Side-chain changes in a minibinder against a helix-turn-helix protein

The target was a helix-turn-helix domain-containing protein from Actinomycetes, possibly one domain of a longer chain. Its binding site lay mostly on helices and combined aromatic and aliphatic side chains with polar ones. All structures and binding effects described here were computed, and none was measured.

Target sequence: MTSRQRPSAARPLSLAPSQAAPPALPQRYLSPEDVAALFGVPLETVYQWRRKRTGPPGFRVGRHLRYDPNAVAQWVADQTGEAA

The binder had 74 residues and three helices. Each variant was made from, and compared with, the best design so far, called the parent sequence.

Starting binder: SSEAIDNFLNLVESFINSQEPLPVPPEFVERIATTMIRALANARGRTPRQRRRARRLRRALRRLLRRIRRQRRQ

Computed backbone of the complex, before any changes:
Amino acid sequence: MTSRQRPSAARPLSLAPSQAAPPALPQRYLSPEDVAALFGVPLETVYQWRRKRTGPPGFRVGRHLRYDPNAVAQWVADQTGEAA
Amino acid sequence: SSEAIDNFLNLVESFINSQEPLPVPPEFVERIATTMIRALANARGRTPRQRRRARRLRRALRRLLRRIRRQRRQ
């Protein structure tokens, strides 16, 4: 009787978030969690911004909400320069 | 909102002053900072308060970029 282990050795995985898209998309986008951390707010606040259209613009890759770092940066600049 | 921008500015200044790790991968921060500096130069504030905030943020972002580059050289 031969004891068989799993077919492949366990390796740390580096998941690339761009599997739904062709090579034209950037390697990584920000997640809602990344945006929350970047701005020092709870994740719930980021989703509230999405609903109210008061935060940085996001887009979907499949079912996942993602943020282009350049769009986030532009949003910050616009907020800093606009009067209330 | 204004609160989010203030929080971001405070996080940047805290990183510069305290050397705590950034809450996001440094390559994202570098890309964001570079784009922000460019965008802020093009979209100046209309009030003195907005102009002061834009100047403060650009200054902080340039300091952040210098810090990140030094750390990556190590």
């Amino acid at each position: 009787m031969t004891s068989r282990q799993r077919p492949s050795a366990a390796r740390p995985l580096s998941l690339a978030p761009s599997q739904a898209a062709p090579p034209a998309l950037p390697q990584r986008y920000l997640s809602p969690e990344d945006v929350a951390a970047l701005f020092g707010v709870p994740l719930e606040t980021v989703y509230q911004w999405r609903r109210k259209r008061t935060g940085p613009p996001g887009f979907r890759v499949g079912r996942h909400l993602r943020y282009d770092p350049n769009a986030v940066a532009q949003w910050v600049a616009d907020q800093t320069g606009e009067a209330a | 909102s204004s609160e989010a921008i203030d929080n971001f500015l405070n996080l940047v200044e805290s990183f510069i002053n305290s050397q705590e790790p950034l809450p996001v991968p440094p390559e994202f921060v570098e890309r964001i900072a570079t784009t922000m500096i460019r965008a802020l130069a093009n979209a100046r504030g209309r009030t003195p308060r907005q102009r002061r905030r834009a100047r403060r943020l650009r200054r902080a972002l340039r300091r952040l970029l210098r810090r990140i580059r030094r750390q990556r050289r190590q």

The first variant carried F8->L in binder helix 1, where the phenylalanine rested against target L38 and F39. Predicted affinity fell. No reliable bound arrangement emerged, which suggested that the smaller leucine could not replace the ring on this hydrophobic patch.

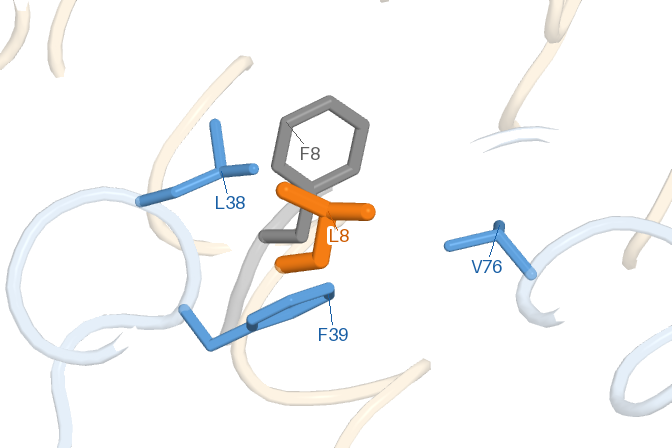
F8->L near target L38, F39 and V76, with the old side chain gray, the new one orange and target residues blue. Only one of the repeated predictions is pictured each time, with dashes for its possible hydrogen bonds; only those that persist from model to model count as bonds in the text.

In helix 2, R31->W replaced an arginine that grazed target R28, P69 and N70. The mutation was predicted to be damaging, and the binder could not be placed with confidence. The indole may have been too bulky here.

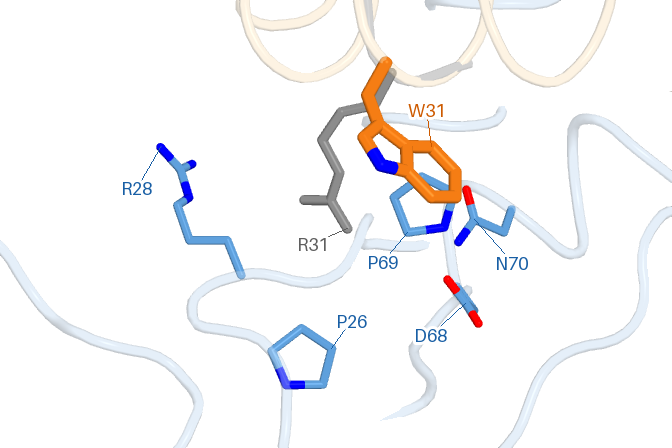
R31->W laid onto the earlier design's pose, near target R28, P69 and N70.

F28->Q removed a helix 2 ring that lay against target R28, Y29, L30 and P69. This was computed to be unfavorable and left the binding geometry uncertain. A polar amide probably covered that surface less well.

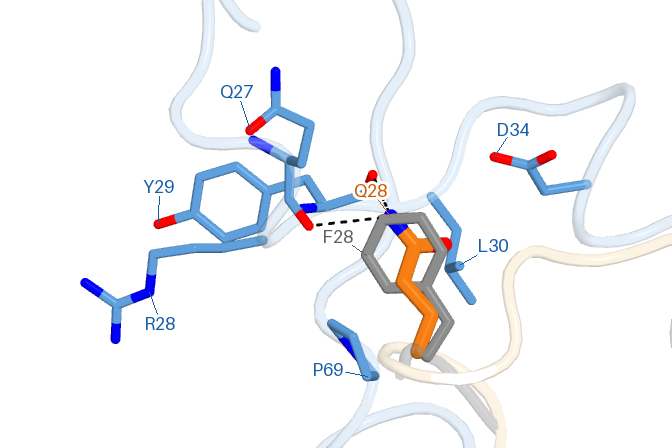
F28->Q beside target R28, Y29, L30 and P69.

Further along helix 2, L40->V shortened a side chain touching target A77 and T80. It was predicted to be tolerated, but was not kept. Valine retained only A77, while binder R46 gained a hydrogen bond to target T80 and binder A4 met target F39, perhaps offsetting the loss.

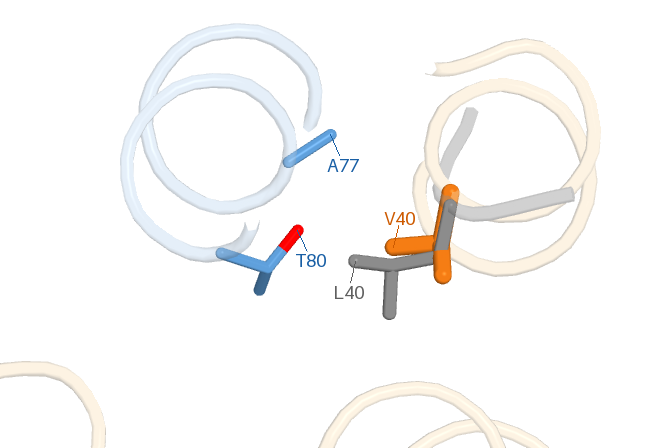
L40->V beside target A77 and T80.

The next variant combined A4->E + R53->A + L57->A. Binder A4, in helix 1, had touched target W49; in helix 3, R53 had leaned on target T80 and L57 had brushed target V76 and T80. Predicted affinity fell, with no dependable model of the complex. A charge beside an aromatic surface or the trimming of helix 3 side chains could have been responsible, but their effects could not be separated.

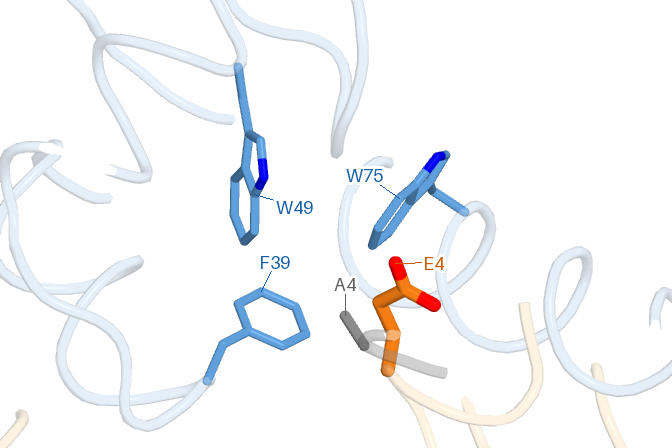
A4->E near target F39, W49 and W75.

R31->L put an aliphatic group in place of the arginine skimming target R28, P69 and N70. Predicted affinity was essentially unchanged, and the parent sequence stayed. Leucine settled against target P69 and binder F28 reached target Q27, but these contacts brought no clear benefit.

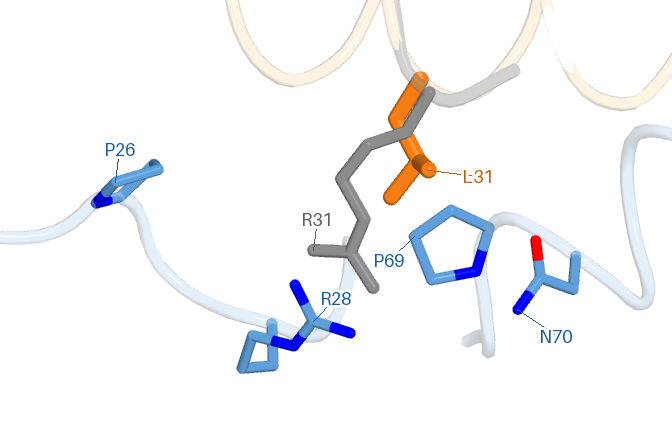
R31->L near target R28, P69 and N70.

A4->L enlarged the helix 1 alanine that sat against target W49. Predicted affinity rose, and this variant became the parent sequence. Leucine contacted target F39, W49 and W75, probably filling an aromatic cluster that a methyl group could only partly reach. Binder V24 also gained contact with target A37, and binder F28 with target Q27.

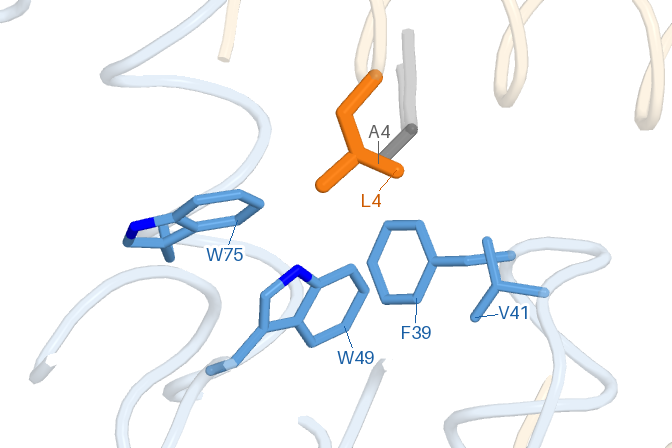
A4->L among target F39, V41, W49 and W75.

On this background, F28->T replaced the ring spanning target Q27, R28, Y29, L30 and P69. The change was computed to be unfavorable. Threonine touched only L30, and binder V24 lost target L38. In this setting, the short side chain apparently could not make up for the ring's broad coverage.

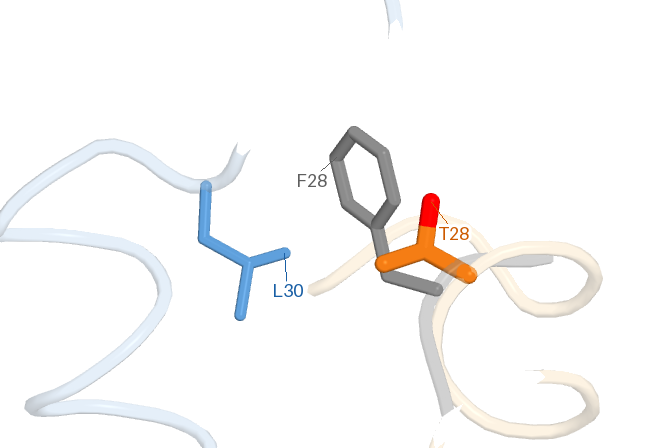
F28->T near target L30, with the old binder laid onto the new pose.

V24->T altered the loop between binder helices 1 and 2, where valine nestled against target D34, A37 and L38. It was predicted to be damaging. Threonine made only glancing contact with those residues and target L30, although binder Q50 gained a hydrogen bond to the target G81 backbone. Because valine and threonine have similar shapes, the likely cost was exchanging a methyl for a hydroxyl that prefers water.

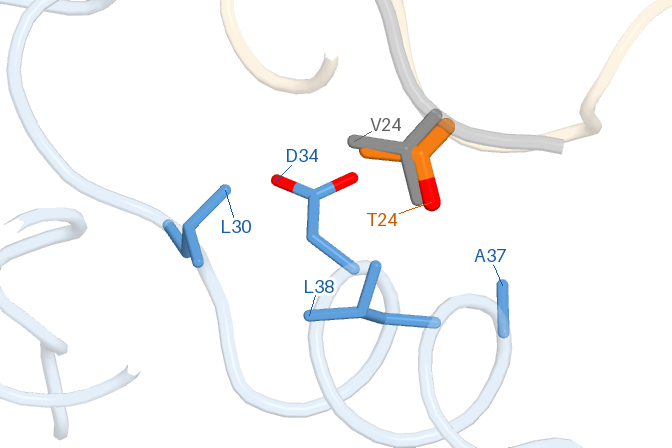
V24->T beside target L30, D34, A37 and L38.

R31->Y removed a positive charge that, in this parent sequence, sat near the likewise positive target R28. Predicted affinity fell. Tyrosine lay against target P26, P69 and N70 and hydrogen bonded to N70; binder Q50 engaged target G81, while binder F28 lost target Q27. These contacts did not readily explain the decline, though the tryptophan result also suggested that large rings fitted poorly here.

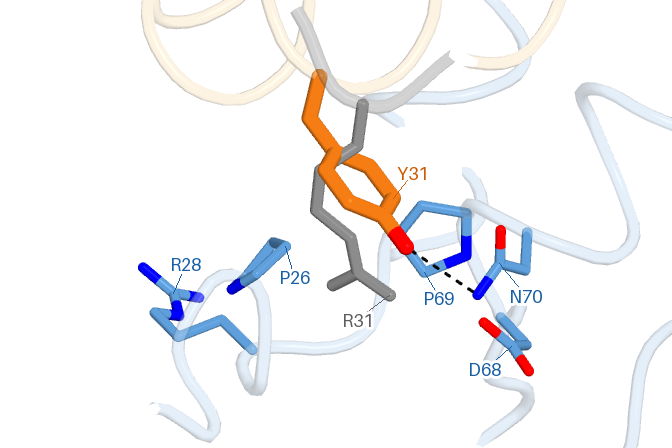
R31->Y near target P26, R28, P69 and N70.

A43->L extended a residue in the loop after binder helix 2 that had no consistent target contact. The mutation was computed to be neutral and was not retained. Leucine only brushed target A77 and G81. Binder R46 gained packing and a backbone hydrogen bond at target G81, but binder L11 and V24 lost target F39 and A37, respectively, possibly an even trade.

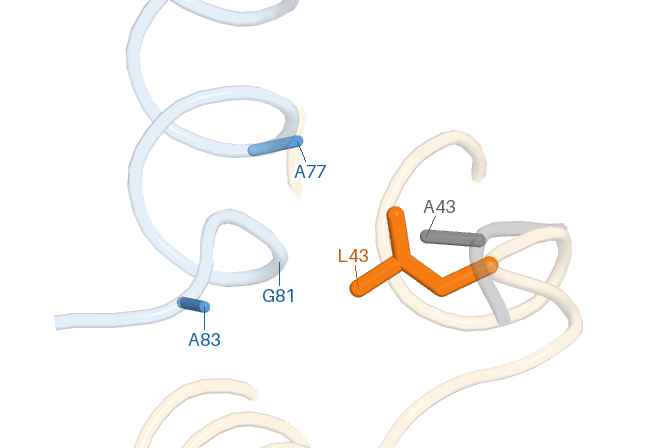
A43->L near target A77, G81 and A83.

In helix 3, L57->M exchanged the leucine that just reached target V76 and T80. Predicted affinity held about level, so leucine stayed. Methionine touched the same pair just as lightly, suggesting that a flexible chain added little. Binder Q50 picked up target G81, while binder V24 lost target A37.

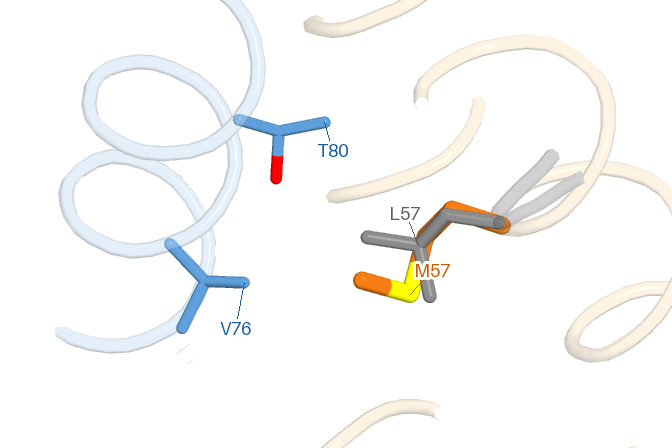
L57->M beside target V76 and T80.

I32->A cut back a helix 2 residue seated against target L38, P69 and A73. Predicted affinity fell sharply, and no convincing bound position was found. Isoleucine probably served as a hydrophobic anchor bridging separate stretches of the target, which alanine was too short to do.

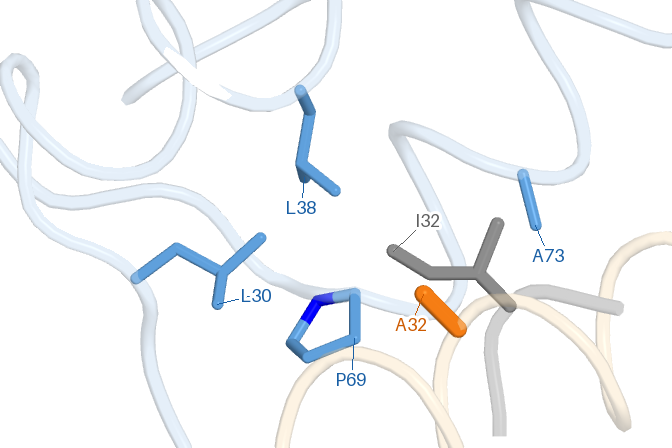
I32->A among target L30, L38, P69 and A73.

R31->Q substituted a neutral amide for the arginine near target R28. It was predicted to be advantageous and was carried forward. Glutamine fitted against target P69 and N70 and hydrogen bonded to N70, while binder F28 lost target Q27. Relief of charge repulsion may have helped, but leucine, tryptophan and tyrosine had also removed the charge, and tyrosine had bonded to N70 too. The likely advantage was making that bond with a slim, uncharged side chain.

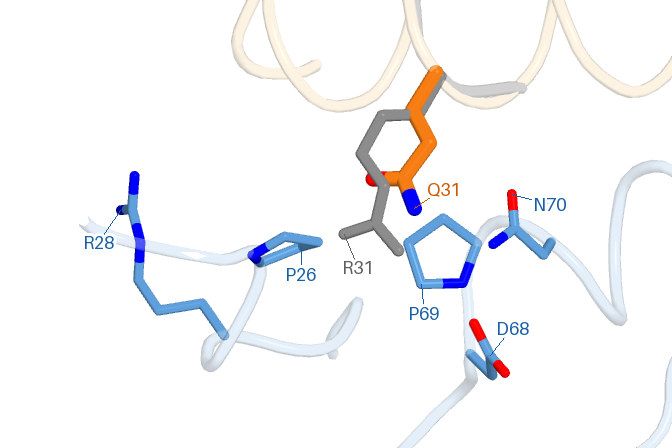
R31->Q near target R28, P69 and N70.

L57->F introduced a ring where leucine lightly touched target V76 and T80. This was computed to be strongly favorable, giving a new parent sequence. Phenylalanine pressed against T80, perhaps offering a broader, firmer face than leucine or methionine. Helix 1 contacts changed too: binder L4 gained target V76, and binder N7 met target F39 and hydrogen bonded to its backbone, while binder I5 and F8 lost target Q79 and V76, respectively. Some of the benefit may therefore have come from the binder settling differently.

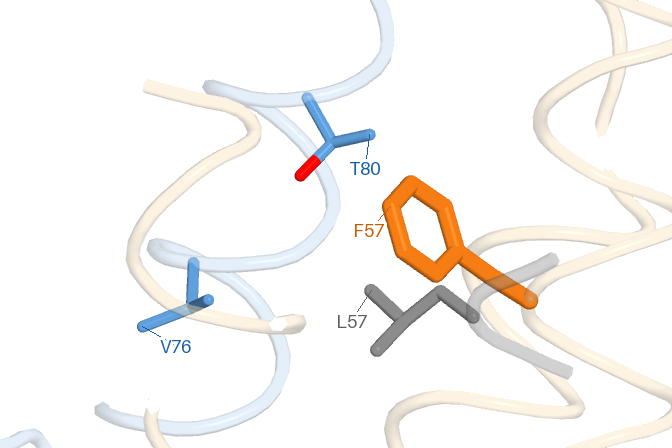
L57->F beside target V76 and T80.

Another variant combined F28->T + M36->L + I68->L. In helix 2, F28 had covered target Q27, R28, L30 and P69, and M36 had touched target F39, A73 and V76; binder I68, in helix 3, had no persistent target contact. Predicted affinity rose, and all three mutations were kept. Binder T28 contacted target P69, binder L36 lay against target A73, V76 and A77, and binder L68 remained off the interface. Binder N7 gained target G40, binder L11 moved from target F39 to L38, binder P23 also reached L38, and binder I32 lost target A73. Since F28->T alone had been unfavorable, its companions or the changed parent sequence presumably compensated, but no single mutation could be credited.

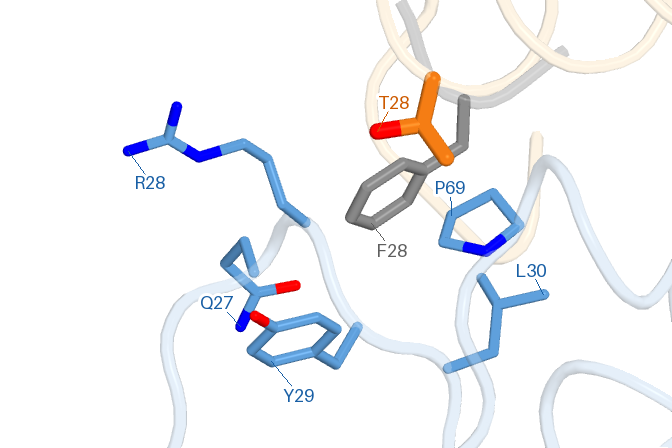
F28->T near target Q27, R28, L30 and P69.

This last variant was the best overall, with predicted affinity far above that of the starting binder and a confidently modelled interface. It carried A4->L + F28->T + R31->Q + M36->L + L57->F + I68->L.

Final binder: SSELIDNFLNLVESFINSQEPLPVPPETVEQIATTLIRALANARGRTPRQRRRARRFRRALRRLLRRLRRQRRQ

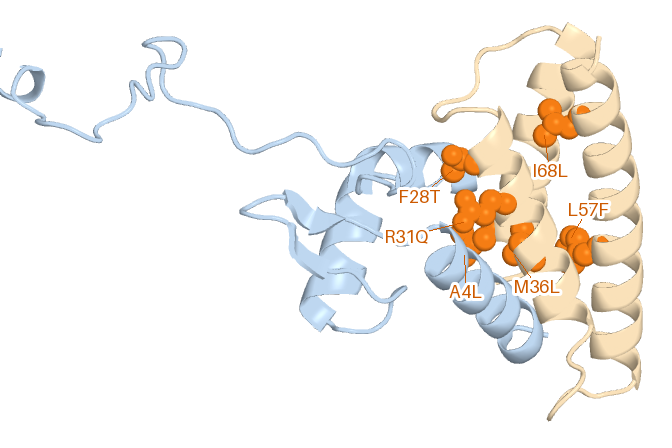
The final complex, with the target pale blue, the binder pale orange and side chains that differ from the start as orange spheres.

For this target, the predictions favored a mainly hydrophobic interface: leucine at binder position 4 against target F39, W49 and W75, phenylalanine at 8 against target L38 and F39, valine at 24 against target D34 and L38, isoleucine at 32 against target P69, and phenylalanine at 57 against target T80. Target N70 was suited by neutral hydrogen-bonding partners, binder Q31 and T35. The predictions argued against shrinking binder positions 8 or 32, adding a hydroxyl at 24, or placing large rings at 31. At binder position 28, they favored the ring over polar replacements made alone, and accepted threonine only alongside other changes.